Q: The target is a helix-turn-helix domain-containing protein from Actinomycetes, possibly just one domain of it.

Target sequence: MQHRAPEVHSPRERRDVESGEPGGAVPVRLHRIPDAMRLLSLSRSVIYEQIRSGRLRSVRQGRTRLIPADAIAEYVELLVREADDGAA

Starting minibinder sequence: SDEEEFRSIRSELRRILAKFIGSEKASERAREIKKKVSPEQNARRLKKLLQAARVARNMMGGEREVEKLRRIMRRARRLLRRLRRKAAQ

Computed backbone of the complex, before any changes:
Amino acid sequence: MQHRAPEVHSPRERRDVESGEPGGAVPVRLHRIPDAMRLLSLSRSVIYEQIRSGRLRSVRQGRTRLIPADAIAEYVELLVREADDGAA
Amino acid sequence: SDEEEFRSIRSELRRILAKFIGSEKASERAREIKKKVSPEQNARRLKKLLQAARVARNMMGGEREVEKLRRIMRRARRLLRRLRRKAAQ
């Protein structure tokens, strides 16, 4: 079955993109840039700066740039490390 | 004192954030901060921790844990304001 999941748009629940592939891989939760802006509390331009500098990992699905949920966790870990190191 | 309050808030925040991040990096979470720290340095550290906490709160689903984190964040924001006032003097 090779089609997009038939997702109804919910204004309250802009969810991770779920792959419709029956390939056995567990889907990674992916966030669109507007959702990542809300979750990270960053403007669009700052998110792109974080991506360009390598601080925030992203992937592409077609023309769409997406932020994996575990990349957000990695970003949180980076901030904690900087809190420890940035005082020096 | 502000230094004692900072260490208390940092300890609580790091524990909650480590749980959110998972235990992949558990070996790094025991790092201690050296004593000689200015209010400006602690303000920068606290700002980063608050940034991290906000992201974790936005991702969390448990109401009890979110409320606990929110209370610690309120304390942290009050301390951050005090540290910034001292750094500007």

A: Every structure and every change in binding described here is a prediction, with no measurement behind it.

Q: What does K48F do, in the binder's third helix?

A: Lys48 lies against the target's Glu82 and Ala83, forming a salt bridge with Glu82 while sitting near the like-charged Arg55. The mutation is predicted to destabilize the complex, so the starting design remains the running best. Phe48 touches target Leu79, Glu82 and Ala83, and binder Arg14 and Arg44 pick up contacts elsewhere. The ring's added packing may not make up for the lost salt bridge.

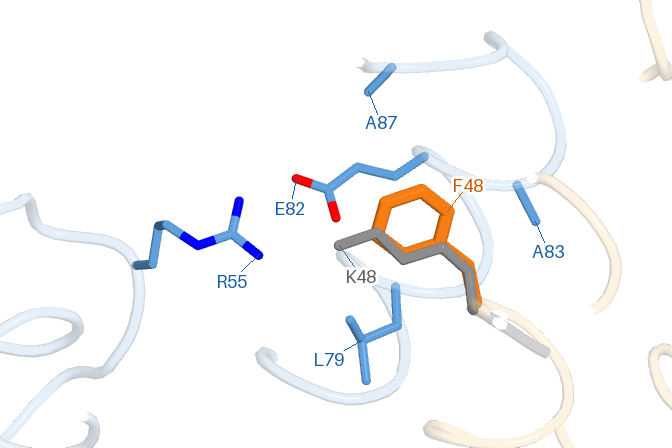
K48F near target Arg55, Leu79, Glu82 and Ala83, with the old side chain in gray, the new one in orange and target residues in blue. In every panel, a dashed line is a polar contact in that particular model; the description keeps to bonds found in a majority of the models.

Q: What about N58D, further along that helix?

A: Asn58 hydrogen-bonds to the backbone of target Arg38 and Leu39, and rests against Leu39. A large destabilization is predicted. The variant has no reliable placement on the target, so its contacts are unknown. A plausible cause is that asparagine's amide can donate hydrogen bonds to backbone carbonyls, which the similarly sized but charged aspartate cannot.

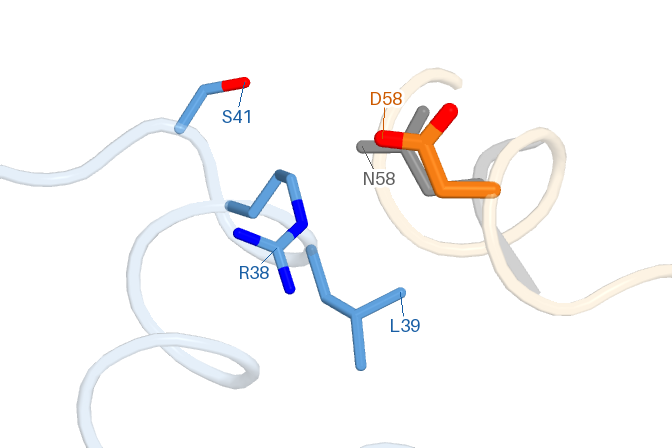
N58D beside target Arg38, Leu39 and Ser41.

Q: How does Q41E fare?

A: Binder Gln41, also in the third helix, has no lasting contact with the target. Predicted stability stays about the same, and the mutation is not kept. Glu41 finds no steady partner either. The salt bridge from binder Arg31 to target Asp85 disappears, which suggests that this pair contributes little.

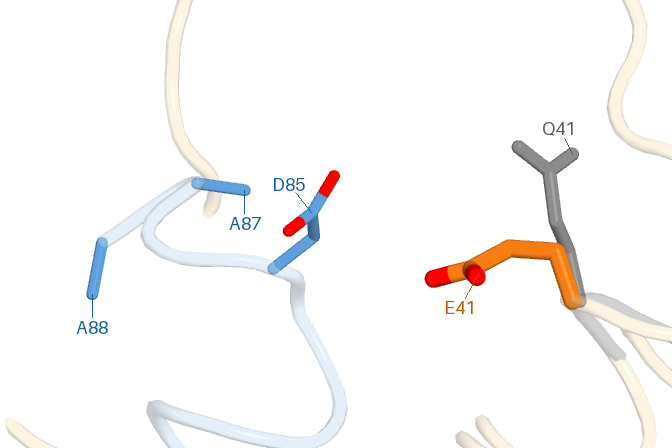
Q41E with target Asp85, Ala87 and Ala88.

Q: Back at position 48, what happens with K48H?

A: This replaces the lysine that pairs with target Glu82 and leans on Ala83. It is predicted to destabilize the complex greatly. No dependable bound arrangement emerges, so contacts cannot explain the size of the loss. Histidine is mostly uncharged and fairly polar, so it may supply neither the salt bridge nor a good hydrophobic substitute.

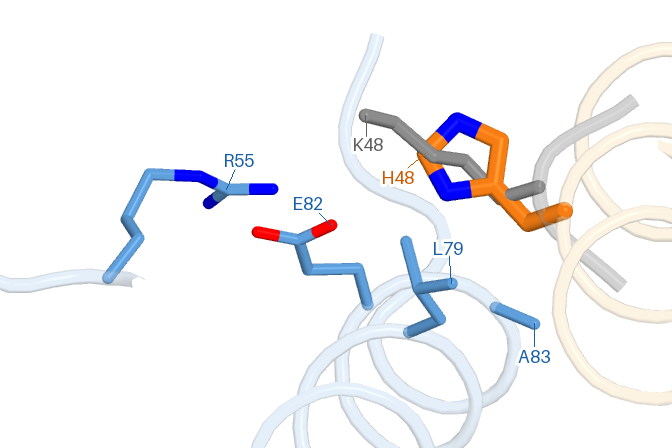
K48H with target Arg55, Leu79, Glu82 and Ala83.

Q: And K48V, which exchanges that same Glu82-pairing lysine for a short, branched side chain?

A: The complex is predicted to be about as stable as before, and the running best keeps its lysine. Val48 nestles against target Leu79, Ala83 and Ala88, while binder Arg14 gains contact with target Val80. The salt bridge thus appears replaceable, perhaps because compact hydrophobic packing fits here better than a ring does.

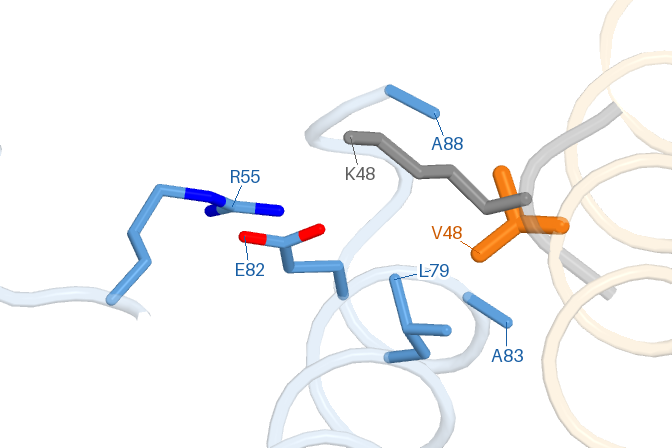
K48V among target Leu79, Glu82, Ala83 and Ala88.

Q: What does K48A give?

A: The side chain that reaches target Glu82 and Ala83 shrinks to a methyl group. The prediction is a strongly destabilized complex. Ala48 touches only Ala83, and binder Arg31 loses its salt bridge to target Asp85. Compared with valine, alanine seems too small to reach target Leu79 and compensate for what lysine provides.

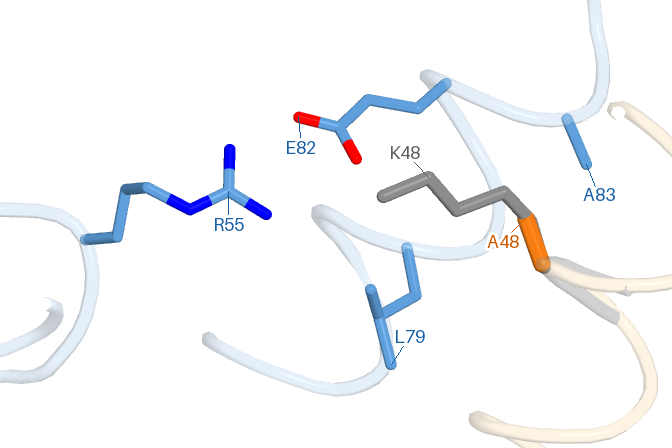
K48A facing target Arg55, Leu79, Glu82 and Ala83.

Q: How about N58Q?

A: It lengthens by one carbon the amide side chain that bonds to the backbone of target Arg38 and Leu39. This is predicted to destabilize the complex severely, and no trustworthy bound structure results. Glutamine has the same hydrogen-bonding group as asparagine, so the site probably depends on exact reach as well as chemistry.

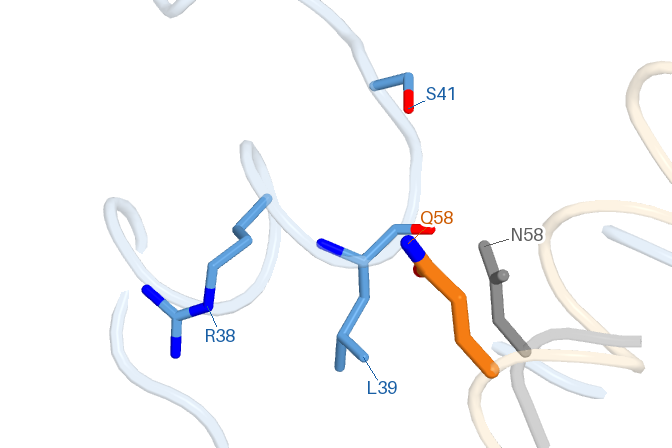
N58Q next to target Arg38, Leu39 and Ser41.

Q: And N58E, in place of that same backbone-bonding asparagine?

A: Here too the predicted destabilization is large. Glu58 forms a salt bridge with target Arg38 and still touches Leu39, but the backbone hydrogen bonds are gone, and binder Met59 loses contact with Leu39. A charge pair is apparently a poor substitute for well-placed bonds to the backbone.

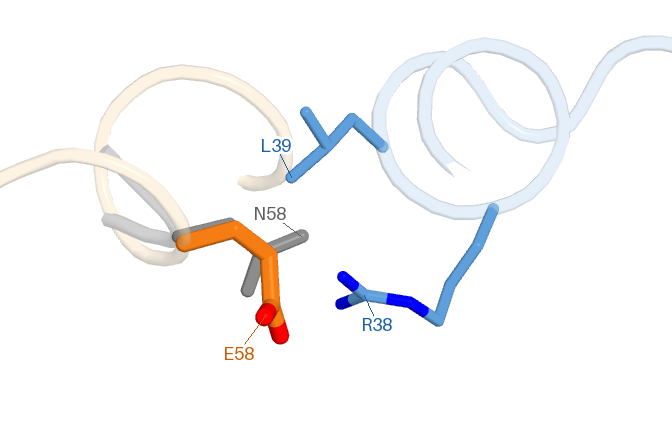
N58E with target Arg38 and Leu39, the old binder superimposed on the new pose.

Q: What comes of R45L?

A: Arg45, in the binder's third helix, rests on target Ala83. Leucine there is predicted to destabilize the complex, so it is dropped. Leu45 keeps the Ala83 contact and adds target Gly86, which leaves the loss unexplained by the contacts.

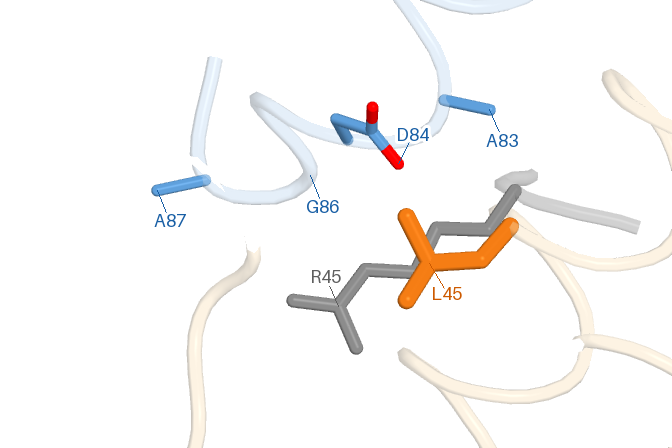
R45L near target Ala83, Asp84 and Gly86.

Q: In the binder's second helix, what does E28R do?

A: Glu28 makes no consistent contact with the target. Reversing its charge leaves predicted stability essentially unchanged, and the starting design is still the running best. Arg28 does not engage the target either, which probably explains the indifference.

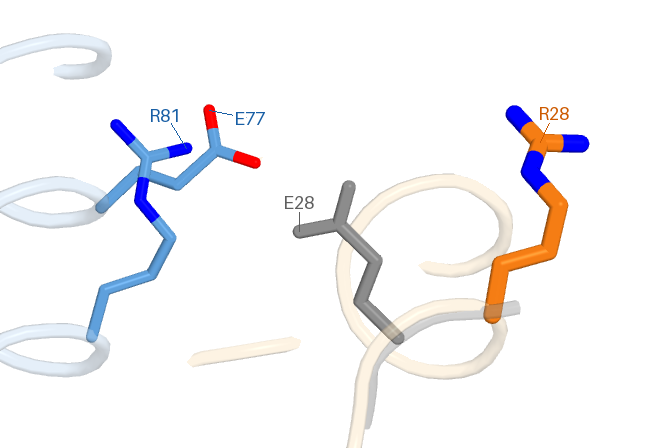
E28R with target Glu77 and Arg81.

Q: And S27L, one residue earlier?

A: Ser27 likewise has no steady partner on the target. This mutation is predicted to stabilize the complex, and the variant becomes the running best. Leu27 settles against target Val80, while binder Leu17 loses its contact with that valine and binder Arg31 loses its salt bridge to target Asp85. The gain may come from leucine covering the hydrophobic Val80 more effectively.

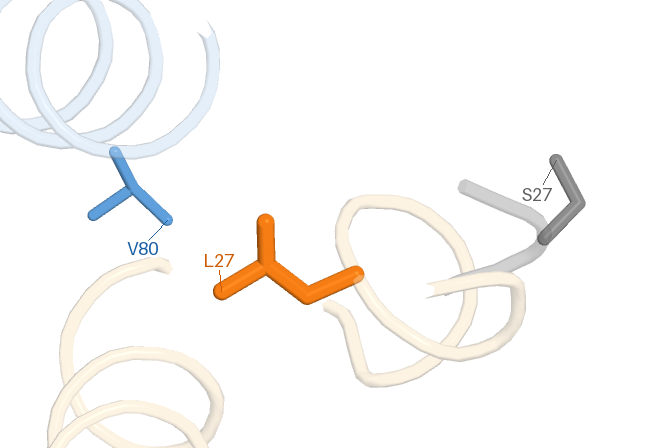
S27L beside target Val80, with the old binder overlaid on the new pose.

Q: With S27L carried forward, what is the effect of R14M?

A: Arg14, in the first helix, forms a salt bridge with target Asp84. The prediction is a more stable complex, making S27L+R14M the running best. Met14 lies against target Val80, although binder Arg29 now comes near the like-charged target Arg81. A flexible nonpolar side chain on Val80 seems to be worth more here than the salt bridge, which has to compete with water.

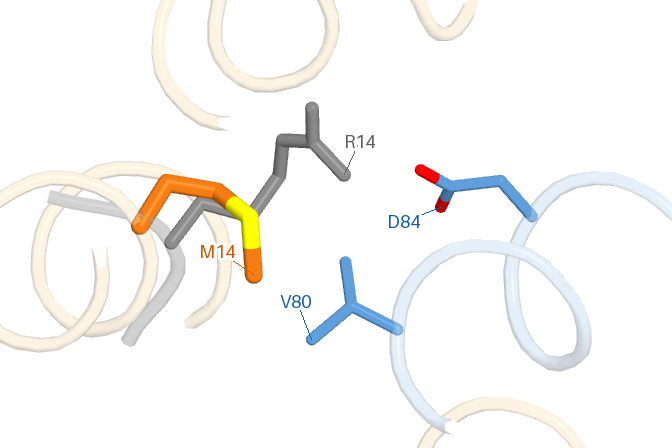
R14M with target Val80 and Asp84.

Q: How does A26I do on that background?

A: Ala26, in the second helix, has no persistent target contact. No appreciable change in stability is predicted, so alanine stays. Ile26 reaches target Glu77 and Val80, and binder Ile21 gains target Ala73, but binder Phe20 comes away from target Ala73 and Val76. The packing gained and lost may simply cancel.

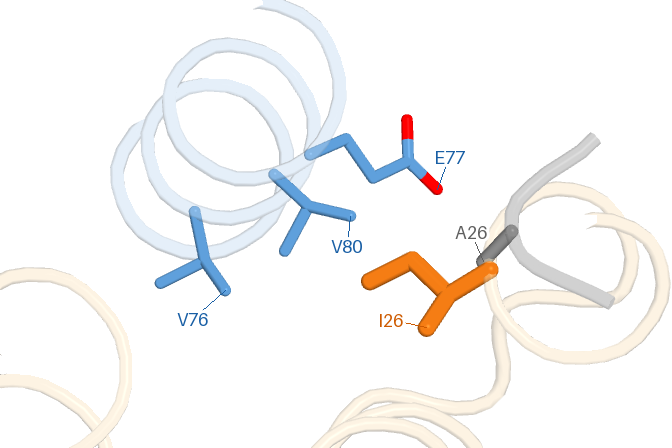
A26I near target Val76, Glu77 and Val80.

Q: What about V37G?

A: Val37 sits in a binder loop and only grazes target Ala87. Glycine is predicted to stabilize the complex, and it joins the running best, now S27L+R14M+V37G. Gly37 has no steady target contact of its own, but binder Arg29 now rests on target Val80. The effect is presumably indirect: glycine allows backbone shapes that valine resists, and may let the neighboring helix settle differently.

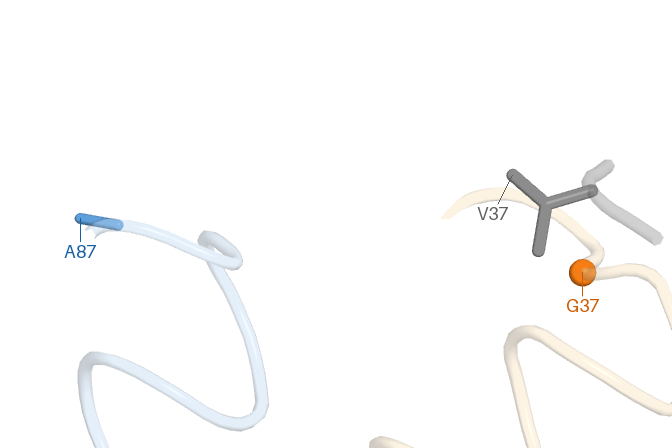
V37G with target Ala87.

Q: What happens with V55Y?

A: Binder Val55, in the third helix, fits against target Leu40 and Val76. The variant is predicted to be far less stable in complex than the running best. Tyr55 keeps those contacts and adds target Ile72, and binder Met14 gains target Asp84. However, binder Phe20 loses target Ala73 and Val76, and binder Arg29 leaves Val80. The bulky ring probably overfills this hydrophobic spot and disturbs packing elsewhere.

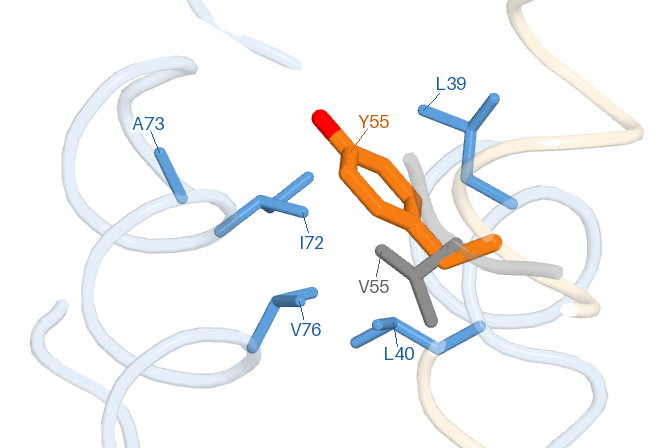
V55Y among target Leu40, Ile72, Ala73 and Val76.

Q: How does N58D behave in the present running best?

A: Asn58 still bonds to the backbone of target Arg38 and Leu39. Once again, aspartate is predicted to destabilize the complex sharply. This time the binder can be placed, and Asp58 merely brushes those residues, without the hydrogen bonds. That supports the idea that a precisely positioned donor is needed, even after gains elsewhere.

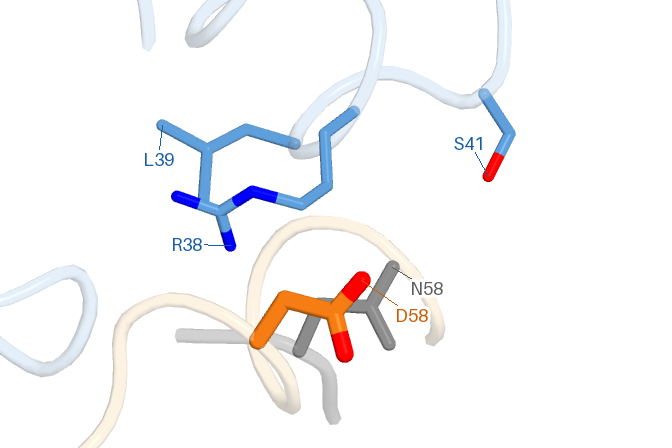
N58D alongside target Arg38, Leu39 and Ser41.

Q: What does R10Y do in the first helix?

A: Arg10 forms a salt bridge with target Asp84. Predicted stability holds roughly level, and arginine is retained. Tyr10 hydrogen-bonds to the backbone of target Ala83 and Asp84, while binder Arg29 loses its contact with target Val80. This looks like an even trade of one polar interaction for another.

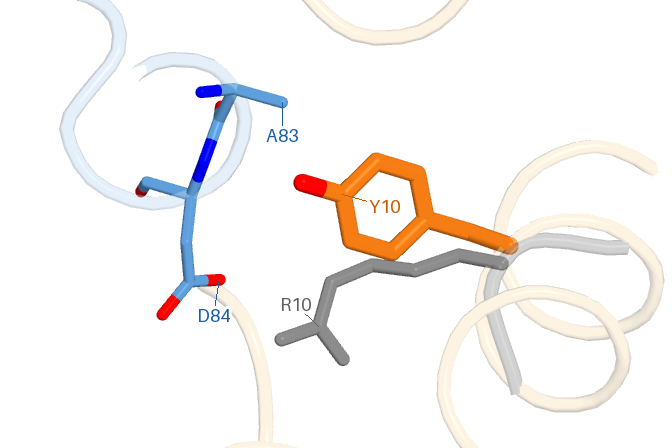
R10Y near target Ala83 and Asp84, with the old binder aligned to the new pose.

Q: And R45Y?

A: In the running best, Arg45 makes only glancing contact with target Ala83. The mutation is predicted neither to stabilize nor to destabilize the complex noticeably, and it is not adopted. Tyr45 lies on target Ala83 and Asp84, but binder Arg10 loses its salt bridge to Asp84, and binder Leu17 and Arg29 both leave target Val80. Those losses may offset the new packing.

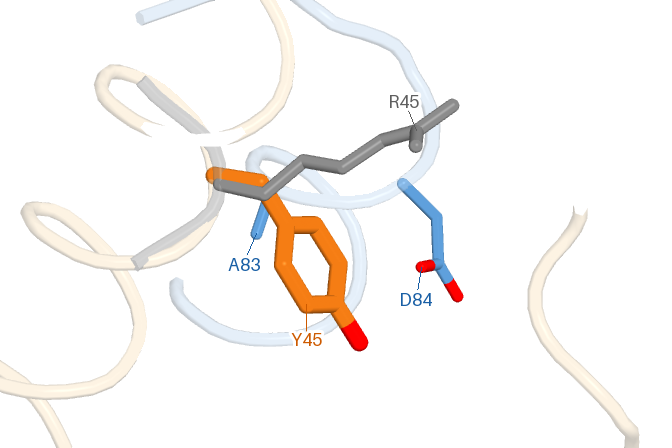
R45Y beside target Ala83 and Asp84, with the old binder superimposed on the new pose.

Q: Which design comes out best overall?

A: It is S27L+R14M+V37G, whose mutations together are predicted to stabilize the complex greatly relative to the start.

Final sequence: SDEEEFRSIRSELMRILAKFIGSEKALERAREIKKKGSPEQNARRLKKLLQAARVARNMMGGEREVEKLRRIMRRARRLLRRLRRKAAQ

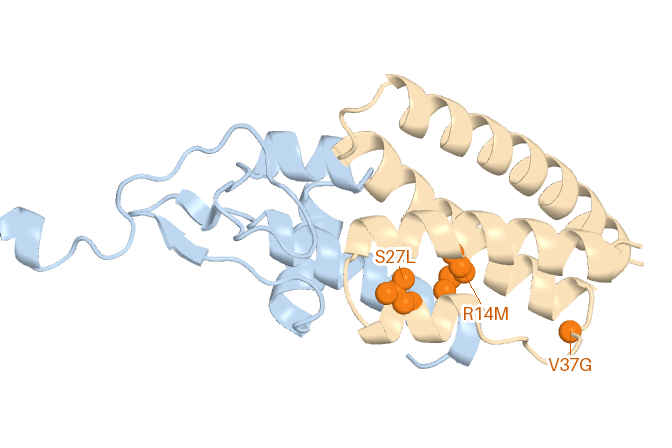
The whole final complex, with the target in pale blue, the binder in pale orange and the side chains that differ from the start as orange spheres.

Q: What does this target want from a binder?

A: The predictions favor hydrophobic coverage of the target's helical face from Ala69 to Ala83. In the final model, binder Met14 and Leu17 cover target Val80, and binder Phe20 and Ile21 span target Ala73, Val76 and Glu77. From the binder's third helix, Leu49, Gln51 and Ala52 meet target Leu79 or Ala83, Val55 meets target Leu40 and Val76, and Met59 meets target Leu39, Ala69 and Ile72. Many of these positions are never mutated, so their individual worth is unknown. Methionine at 14, leucine at 27 and glycine at 37 are each favored, although Leu27 and Gly37 show no steady target contact in the final model.

Among polar contacts, the clearest preference is for asparagine at binder position 58, bonded to the backbone of target Arg38 and Leu39. Position 48 does best with lysine, paired with target Glu82, or with a compact valine. Binder Arg10 and Arg29 form salt bridges with target Asp84, Arg29 also with Asp85, and binder Ser23 hydrogen-bonds to target Glu77. Some charge pairs appear negotiable, since tyrosine serves about as well at position 10.

The predictions disfavor an acidic or longer side chain at binder position 58, tyrosine at 55, leucine at 45, and alanine, histidine or phenylalanine at 48. They also give no reward for added bulk that gains contacts locally while displacing existing ones.